# A nanobody interface with a DUF2949 protein

## The starting interface

The starting design was a nanobody (VHH) seated against a mostly helical surface of a DUF2949 domain-containing protein from Scytonemataceae.

Target: MNSYSNTQFINFLQKELFLTVGDIAIALRKHQLNNEPLAMLLWQYGLVDIEQLERILDWLETNQ

Starting nanobody: ELQLVESGGGLVQAGGSLTVSCAASGFTYDTLIEGWSRQAPGKERELVAGILRRGRTFYADTVKGRFTISRDNAKNTLYLQMNSLKPEDTAMYYCARQVAVGPNGRPRYTYWGQGTQVTVSG

This is the structural model for those sequences.
């Protein structure tokens, strides 16, 4: 389950969802501090909309 | 104001099953996500399961295959069915509802219930 810092996941966020390096870094920093799932941090910080959150959850289920 | 009230917690033996419920009442904004989190003594609250407004569900790895989230819109009630319970599942279980405030879907707020205790012995 600890693949959130996986290069493939980060690449997905950038290329498919068009998140910036800065956006991802903000969520990653908080994830490392409190272990909250990265997908939910992206959602809570308003960096993804609900359709994008669904795509993230689908990606994680497929590429565990 | 939206109120969330959990119920159905209790003592259950390891390997057993339990369903917890979350009844919602009162005024609220557009709901985006409903879910369950849990907190054991001395630990941080952790996300357990959620359901997005379009029905997509998600689960923490520690409960996948054992827990099922569902929603009854007629009763405005969220459920968490917990099967194959383990002592590690012992925690206070909280329901939450994340809503969009305002006409453009932002900002977002989270309402929390008071929690219901689930204790798994054995």
């Amino acid at each position: 389950m600890n693949s959130y810092s996986n290069t493939q996941f980060i690449n997905f966020l950038q290329k498919e969802l068009f998140l910036t390096v800065g956006d991802i870094a903000i969520a990653l920093r908080k994830h490392q501090l409190n272990n909250e799932p990265l997908a939910m941090l992206l959602w809570q910080y308003g960096l993804v909309d609900i359709e994008q959150l669904e795509r993230i959850l689908d990606w994680l289920e497929t590429n565990q | 104001e939206l109120q969330l009230v959990e119920s159905g917690g209790g003592l259950v033996q390891a390997g057993g099953s339990l369903t917890v419920s979350c009844a919602a009442s009162g005024f609220t904004y557009d709901t985006l996500i409903e879910g369950w989190s849990r907190q054991a003594p001395g630990k941080e609250r952790e996300l357990v399961a959620g359901i997005l407004r379009r029905g997509r569900t998600f689960y923490a790895d520690t409960v996948k295959g054992r827990f099922t989230i569902s929603r009854d819109n007629a009763k405005n009630t969220l459920y968490l069915q917990m099967n194959s319970l383990k002592p590690e599942d012992t925690a206070m279980y909280y329901c939450a509802r994340q809503v969009a405030v305002g006409p453009n879907g932002r900002p977002r707020y989270t309402y929390w219930g008071q929690g219901t205790q689930v204790t798994v012995s054995g």

All structures and binding changes were computed, not measured. Numbering is sequential along each chain rather than by antibody convention.

Binder Leu32, Ile33, Gln98 and Arg108 gathered around target Trp43. In CDR2, Leu52 and Phe58 covered a neighboring hydrophobic patch, while Arg54 and Arg56 formed salt bridges with acidic target residues. Each mutant was compared with the parent sequence, the best design up to that point, and its edits were kept only where stated.

## The CDR loops around target Trp43 and Glu51

R54N+R108S was predicted to destabilize the complex. Binder Arg54 had paired with target Glu51, and Arg108 had lain against Trp43 while hydrogen-bonding to the target backbone. The shorter, neutral replacements probably could not do the same, although the mutant could not be placed reliably.

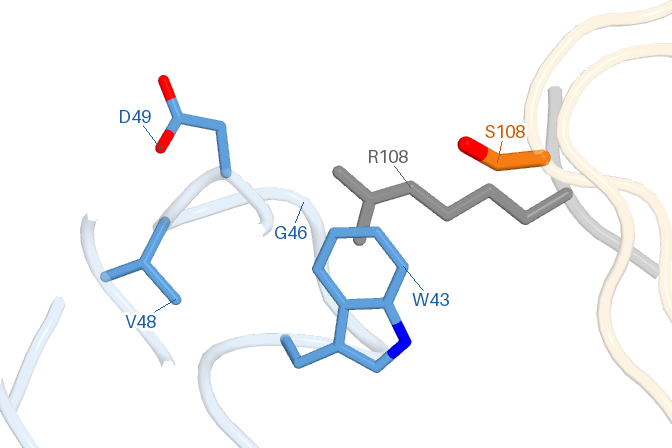
R108S near target Trp43 and Val48, with the old side chain gray, the new one orange and target residues blue. In every panel, a dashed line is a polar contact in that particular model; a bond that most other predictions lack is treated as absent in the text.

L52W+Q98I underperformed in silico, leaving the binding geometry uncertain. Tryptophan may have crowded the space that binder Leu52 filled against target Ile50, Leu53 and Glu54, and isoleucine cannot reproduce the side-chain hydrogen bond between Gln98 and target Trp43.

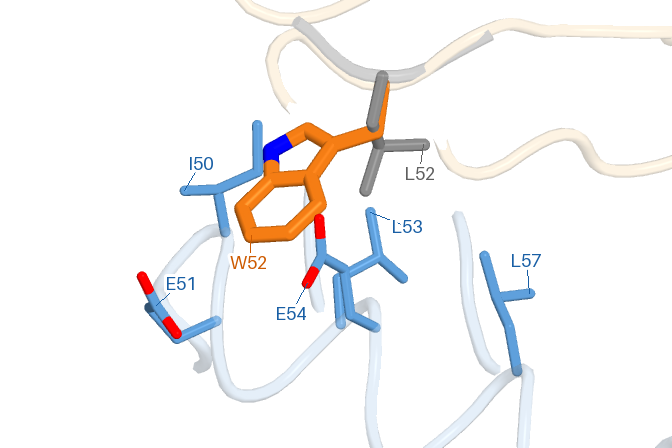
L52W laid onto the parent pose, beside target Ile50, Leu53 and Glu54.

For Y29S+I33V, predicted binding was weaker, and no dependable pose emerged. Binder Tyr29 had made no consistent target contact, but Ile33 had touched target Trp43, so shortening it may have loosened that packing.

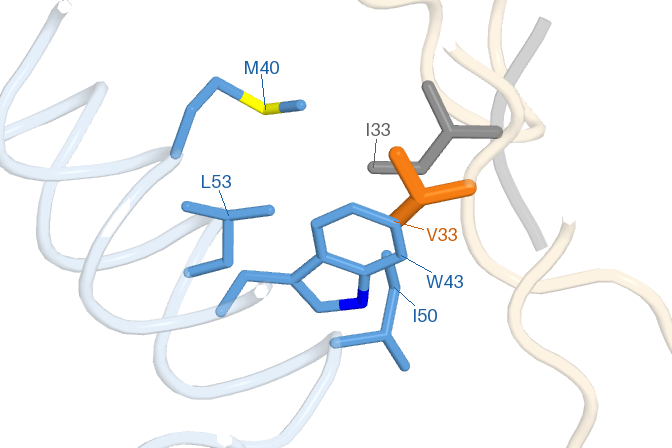
I33V near target Met40, Trp43 and Ile50.

L32N+R54M was expected to hurt. It put a polar amide where binder Leu32 had met target Trp43 and removed the charge facing Glu51. Either could have mattered, but the new contacts were unresolved.

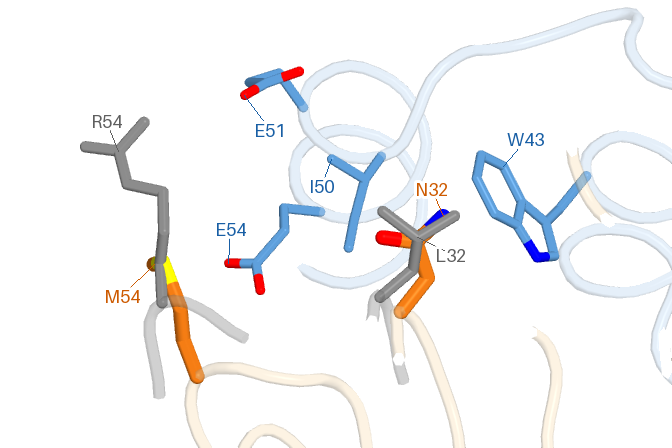
L32N+R54M with target Trp43, Glu51 and Glu54.

Q98E+R106L left predicted binding about unchanged. Binder Glu98 preserved the hydrogen bond and packing with target Trp43, Leu106 gave up the contact with Gly46, and binder Arg54 gained packing against target Glu54. The Gly46 contact thus seemed dispensable, or its loss was offset.

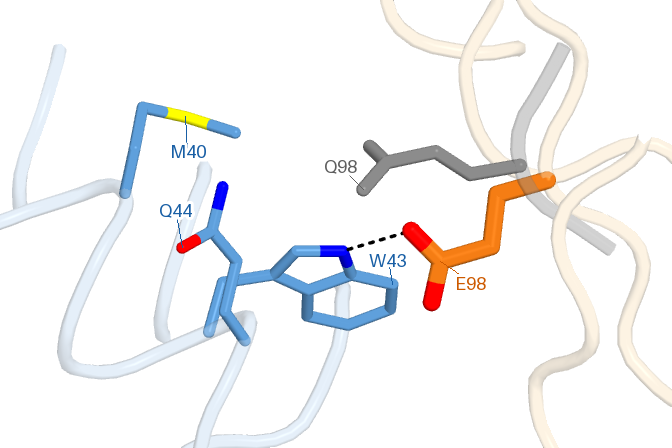
Q98E beside target Met40, Trp43 and Gln44.

## The hydrophobic patch and its acidic edge

F58L+R108Y outperformed the starting design in silico and became the parent sequence. Binder Leu58 reached target Pro37 as well as Met40 and Leu57, while binder Ile33 and Leu47 gained contacts with Met40 and Pro37, respectively. Tyr108 rested on target Trp43 without arginine's backbone hydrogen bonds. Closer nonpolar packing may have outweighed those lost bonds, though neither edit was isolated.

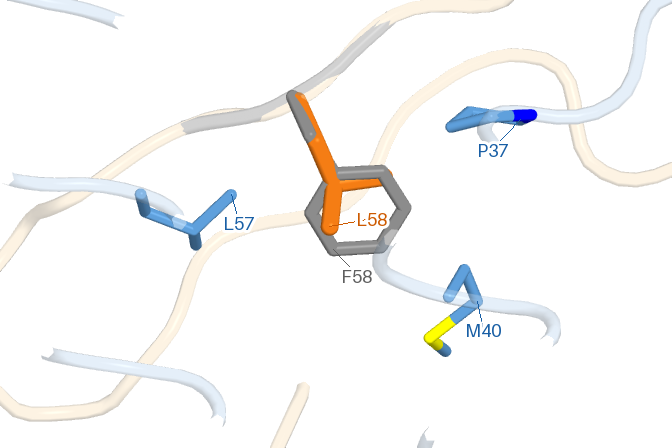
F58L against target Pro37, Met40 and Leu57, with the old binder laid onto the new pose.

Predicted binding weakened with R54D+L58F. Binder Arg54 had formed salt bridges with target Glu51 and Glu54, whereas aspartate put a presumably repulsive negative charge beside Glu54. The restored Phe58 kept target Met40 but lost Pro37 and Leu57.

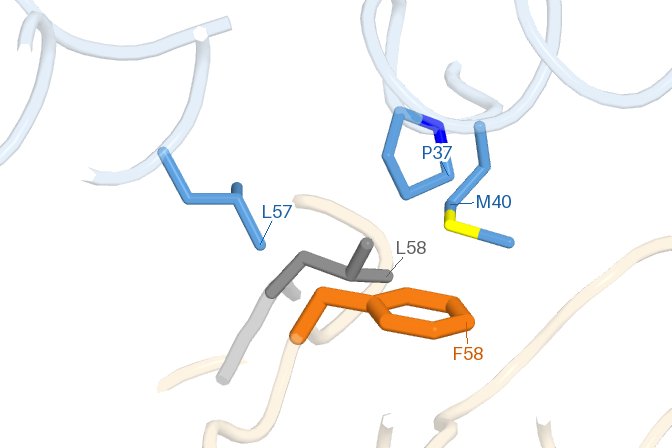
L58F beside target Pro37, Met40 and Leu57.

L52K+R54Y was predicted to destabilize the complex severely. No reliable placement was found, but lysine would bring a charge to where binder Leu52 had nestled against target Leu53 and Leu57, and tyrosine could not replace the salt bridges of Arg54.

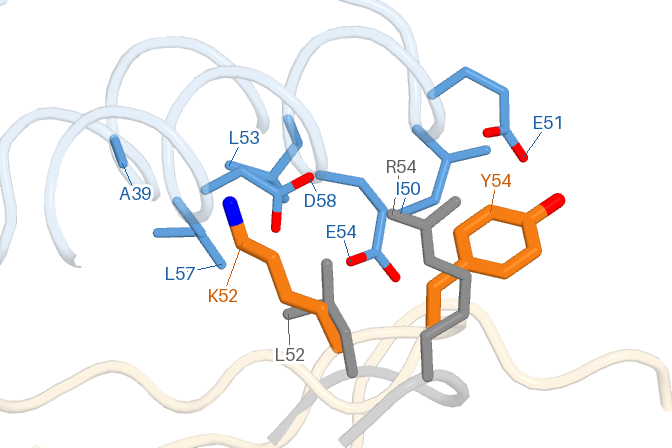
L52K+R54Y laid onto the parent pose, near target Glu51, Leu53, Glu54 and Leu57.

R56K+L58V was predicted to stabilize the complex, and both edits were carried forward. Binder Lys56 retained the salt bridges to target Asp58 and Glu61, and Val58 still touched Pro37, Met40 and Leu57. Smaller side chains preserved the chemistry, but the unchanged contacts did not explain the gain.

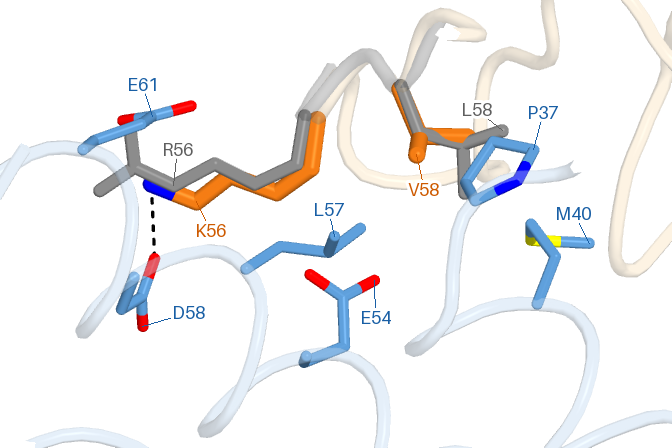
R56K+L58V with target Pro37, Met40, Asp58 and Glu61.

V58L+Q98Y performed about as well as the parent sequence in silico. Binder Leu58 had the same partners as valine. Tyr98 exchanged a hydrogen bond to target Trp43 for packing against Met40 and Trp43, while binder Arg106 lost its hold on Trp43 and Val48, so gains and losses may have cancelled.

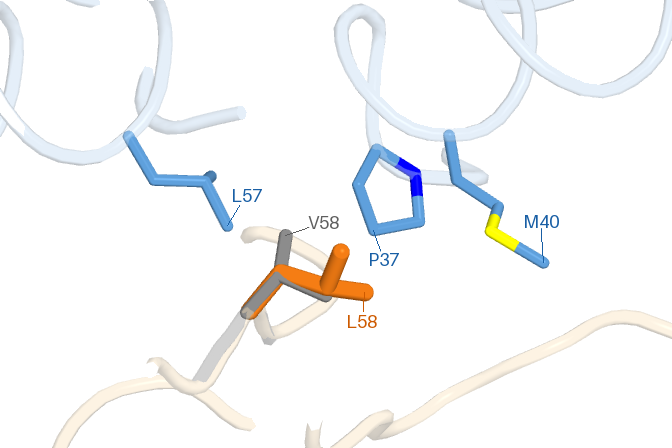
V58L against target Pro37, Met40 and Leu57.

With V58I+P107N, predicted binding was far weaker and the pose became uncertain. The contacts offered little explanation, since isoleucine is only slightly larger than valine and binder Pro107 had no regular target partner. Proline restricts the backbone, so its removal may have loosened CDR3.

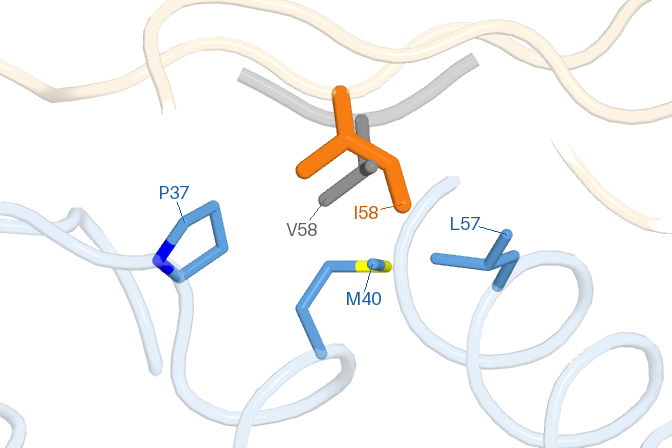
V58I near target Pro37, Met40 and Leu57.

## CDR3 and CDR2 along the target helices

G105S+R106S underperformed in silico. Binder Ser105 only grazed the target, much as glycine had, while Ser106 lost arginine's packing against target Trp43 and its hydrogen bonds to the Trp43 and Val48 backbone. Binder Val58 also parted from target Leu57. Together, these losses plausibly accounted for the decline.

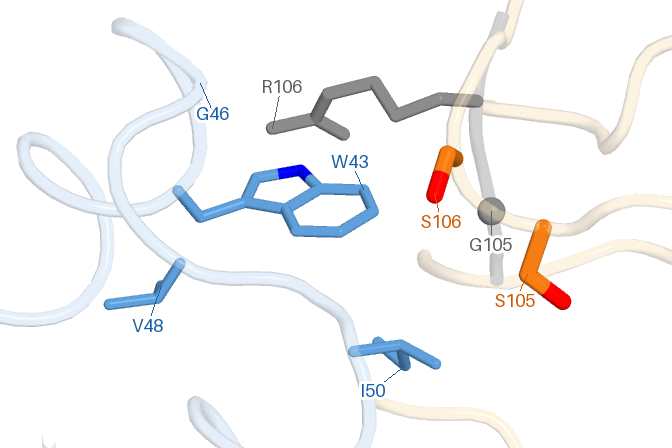
G105S+R106S near target Trp43, Val48 and Ile50.

R54D+V58Y was expected to hurt substantially, and gave no trustworthy pose. Aspartate was probably repelled by target Glu54, which binder Arg54 had touched, and tyrosine may have been too bulky for valine's place on the hydrophobic patch.

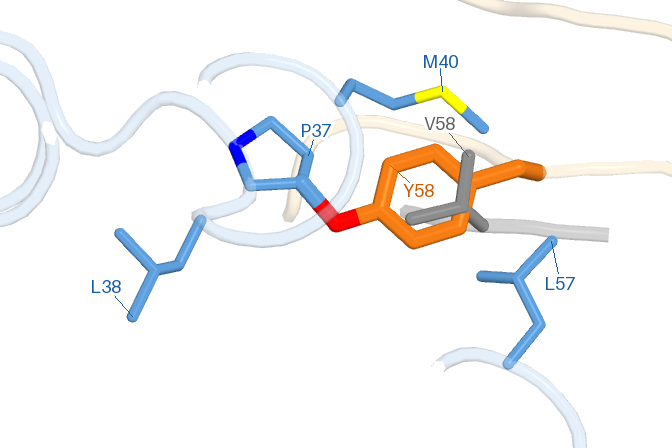
V58Y beside target Pro37, Met40 and Leu57.

Q98Y+G105S was expected to help and became the parent sequence. Binder Tyr98 packed against target Trp43 in place of glutamine's hydrogen bond, and Ser105 merely brushed Ile50. Binder Ala60 and Tyr108 gained contacts with target Pro37 and Gln44, respectively, although Lys56 left target Leu57 and Arg106 left Trp43. Aromatic packing may have contributed, but each edit had appeared earlier in a pair that brought no gain, so the benefit seemed to depend on context.

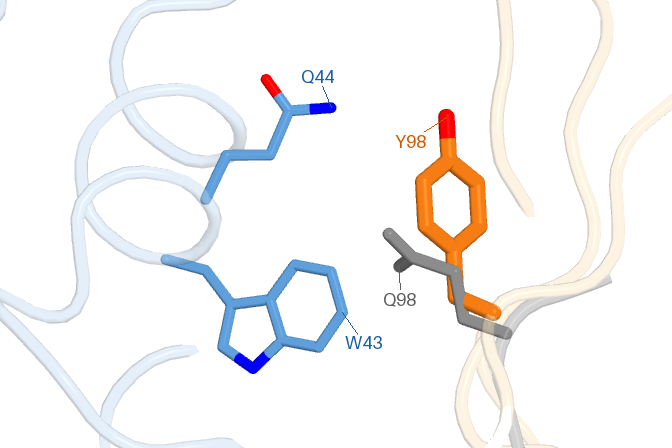
Q98Y beside target Trp43 and Gln44.

K56E+V58N greatly underperformed in silico, and the nanobody adopted a different pose. Binder Lys56 had paired with target Asp58 and Glu61, whereas Glu56 lay against Pro37. Binder Asn58 kept target Met40 and hydrogen-bonded to Gln44 but left Pro37 and Leu57. Charge reversal and a polar group on the hydrophobic patch probably disfavored the earlier arrangement.

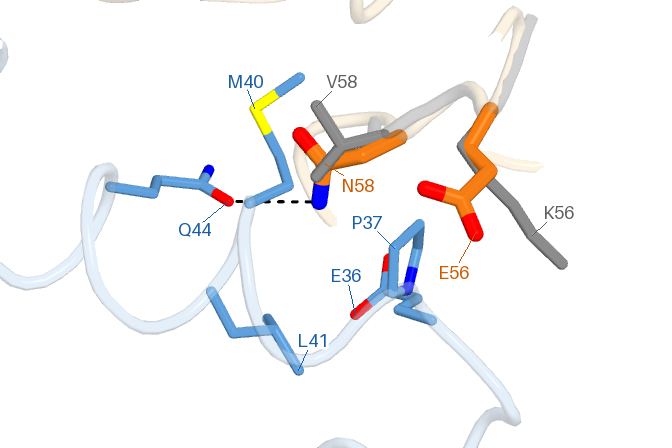
K56E+V58N near target Pro37, Met40 and Gln44, with the old binder laid onto the new pose.

R54P+Y108R was predicted to destabilize the complex. Binder Pro54 lost contact with target Glu54, while Arg108 stayed on Trp43 but traded Gln44 packing for a hydrogen bond to the Val48 backbone. New polar links, from binder Arg53 to target Glu54 and from Tyr98 to target Gln44, apparently did not compensate.

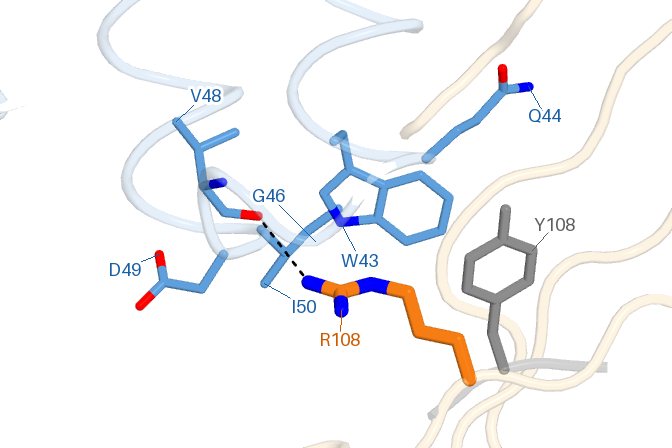
Y108R with target Trp43, Gln44 and Val48.

For I33V+K56R, predicted binding was weaker. Binder Val33 no longer reached target Ile50, and binder Val58 and Ala60 both lost target Pro37. Arg56 kept the salt bridges and added packing against target Leu57 and Asp58, so the lost nonpolar contacts were the likelier cause, whichever edit produced them.

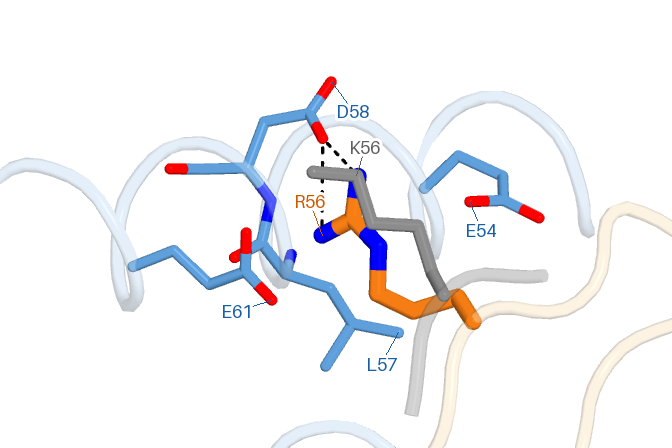
K56R near target Leu57, Asp58 and Glu61.

## The whole interface

The best design carried R56K+F58V+Q98Y+G105S+R108Y. It far outperformed the starting design in silico, and its interface was predicted with moderate confidence.

Final nanobody: ELQLVESGGGLVQAGGSLTVSCAASGFTYDTLIEGWSRQAPGKERELVAGILRRGKTVYADTVKGRFTISRDNAKNTLYLQMNSLKPEDTAMYYCARYVAVGPNSRPYYTYWGQGTQVTVSG

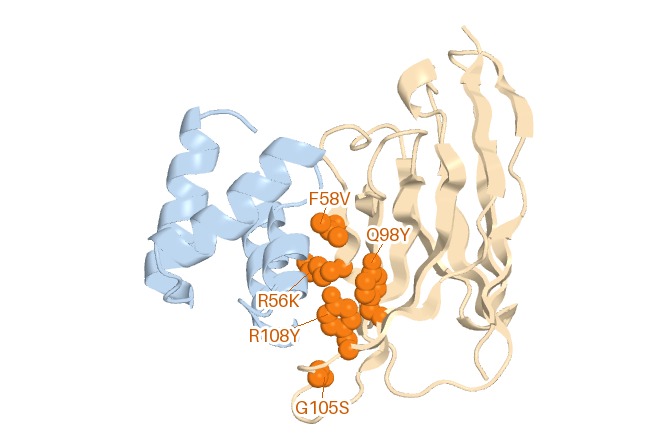
The final complex, with the target pale blue, the binder pale orange and side chains that differ from the start as orange spheres.

The predictions favored surrounding target Trp43 with nonpolar and aromatic side chains, here binder Leu32, Ile33, Tyr98 and Tyr108. On the adjoining patch they favored leucine at binder position 52 and valine or leucine at 58, facing target Pro37, Met40 and Leu57. The acidic edge was best matched by positive residues, with binder Arg54 beside target Glu54 and Lys56 paired with target Asp58 and Glu61. Binder Arg106 bonded to the target backbone, though its importance varied, and unedited framework residues, including Leu47 and Ala60, extended the interface over target Pro37.

The predictions disfavored acidic residues at binder positions 54 and 56, other replacements of Arg54, aromatic or polar residues at 58, bulk or charge at 52, a polar residue at 32 and a shorter one at 33. Losing Pro107 alongside V58I was also strongly disfavored. Because every mutant carried paired edits, these single-position preferences remained inferences.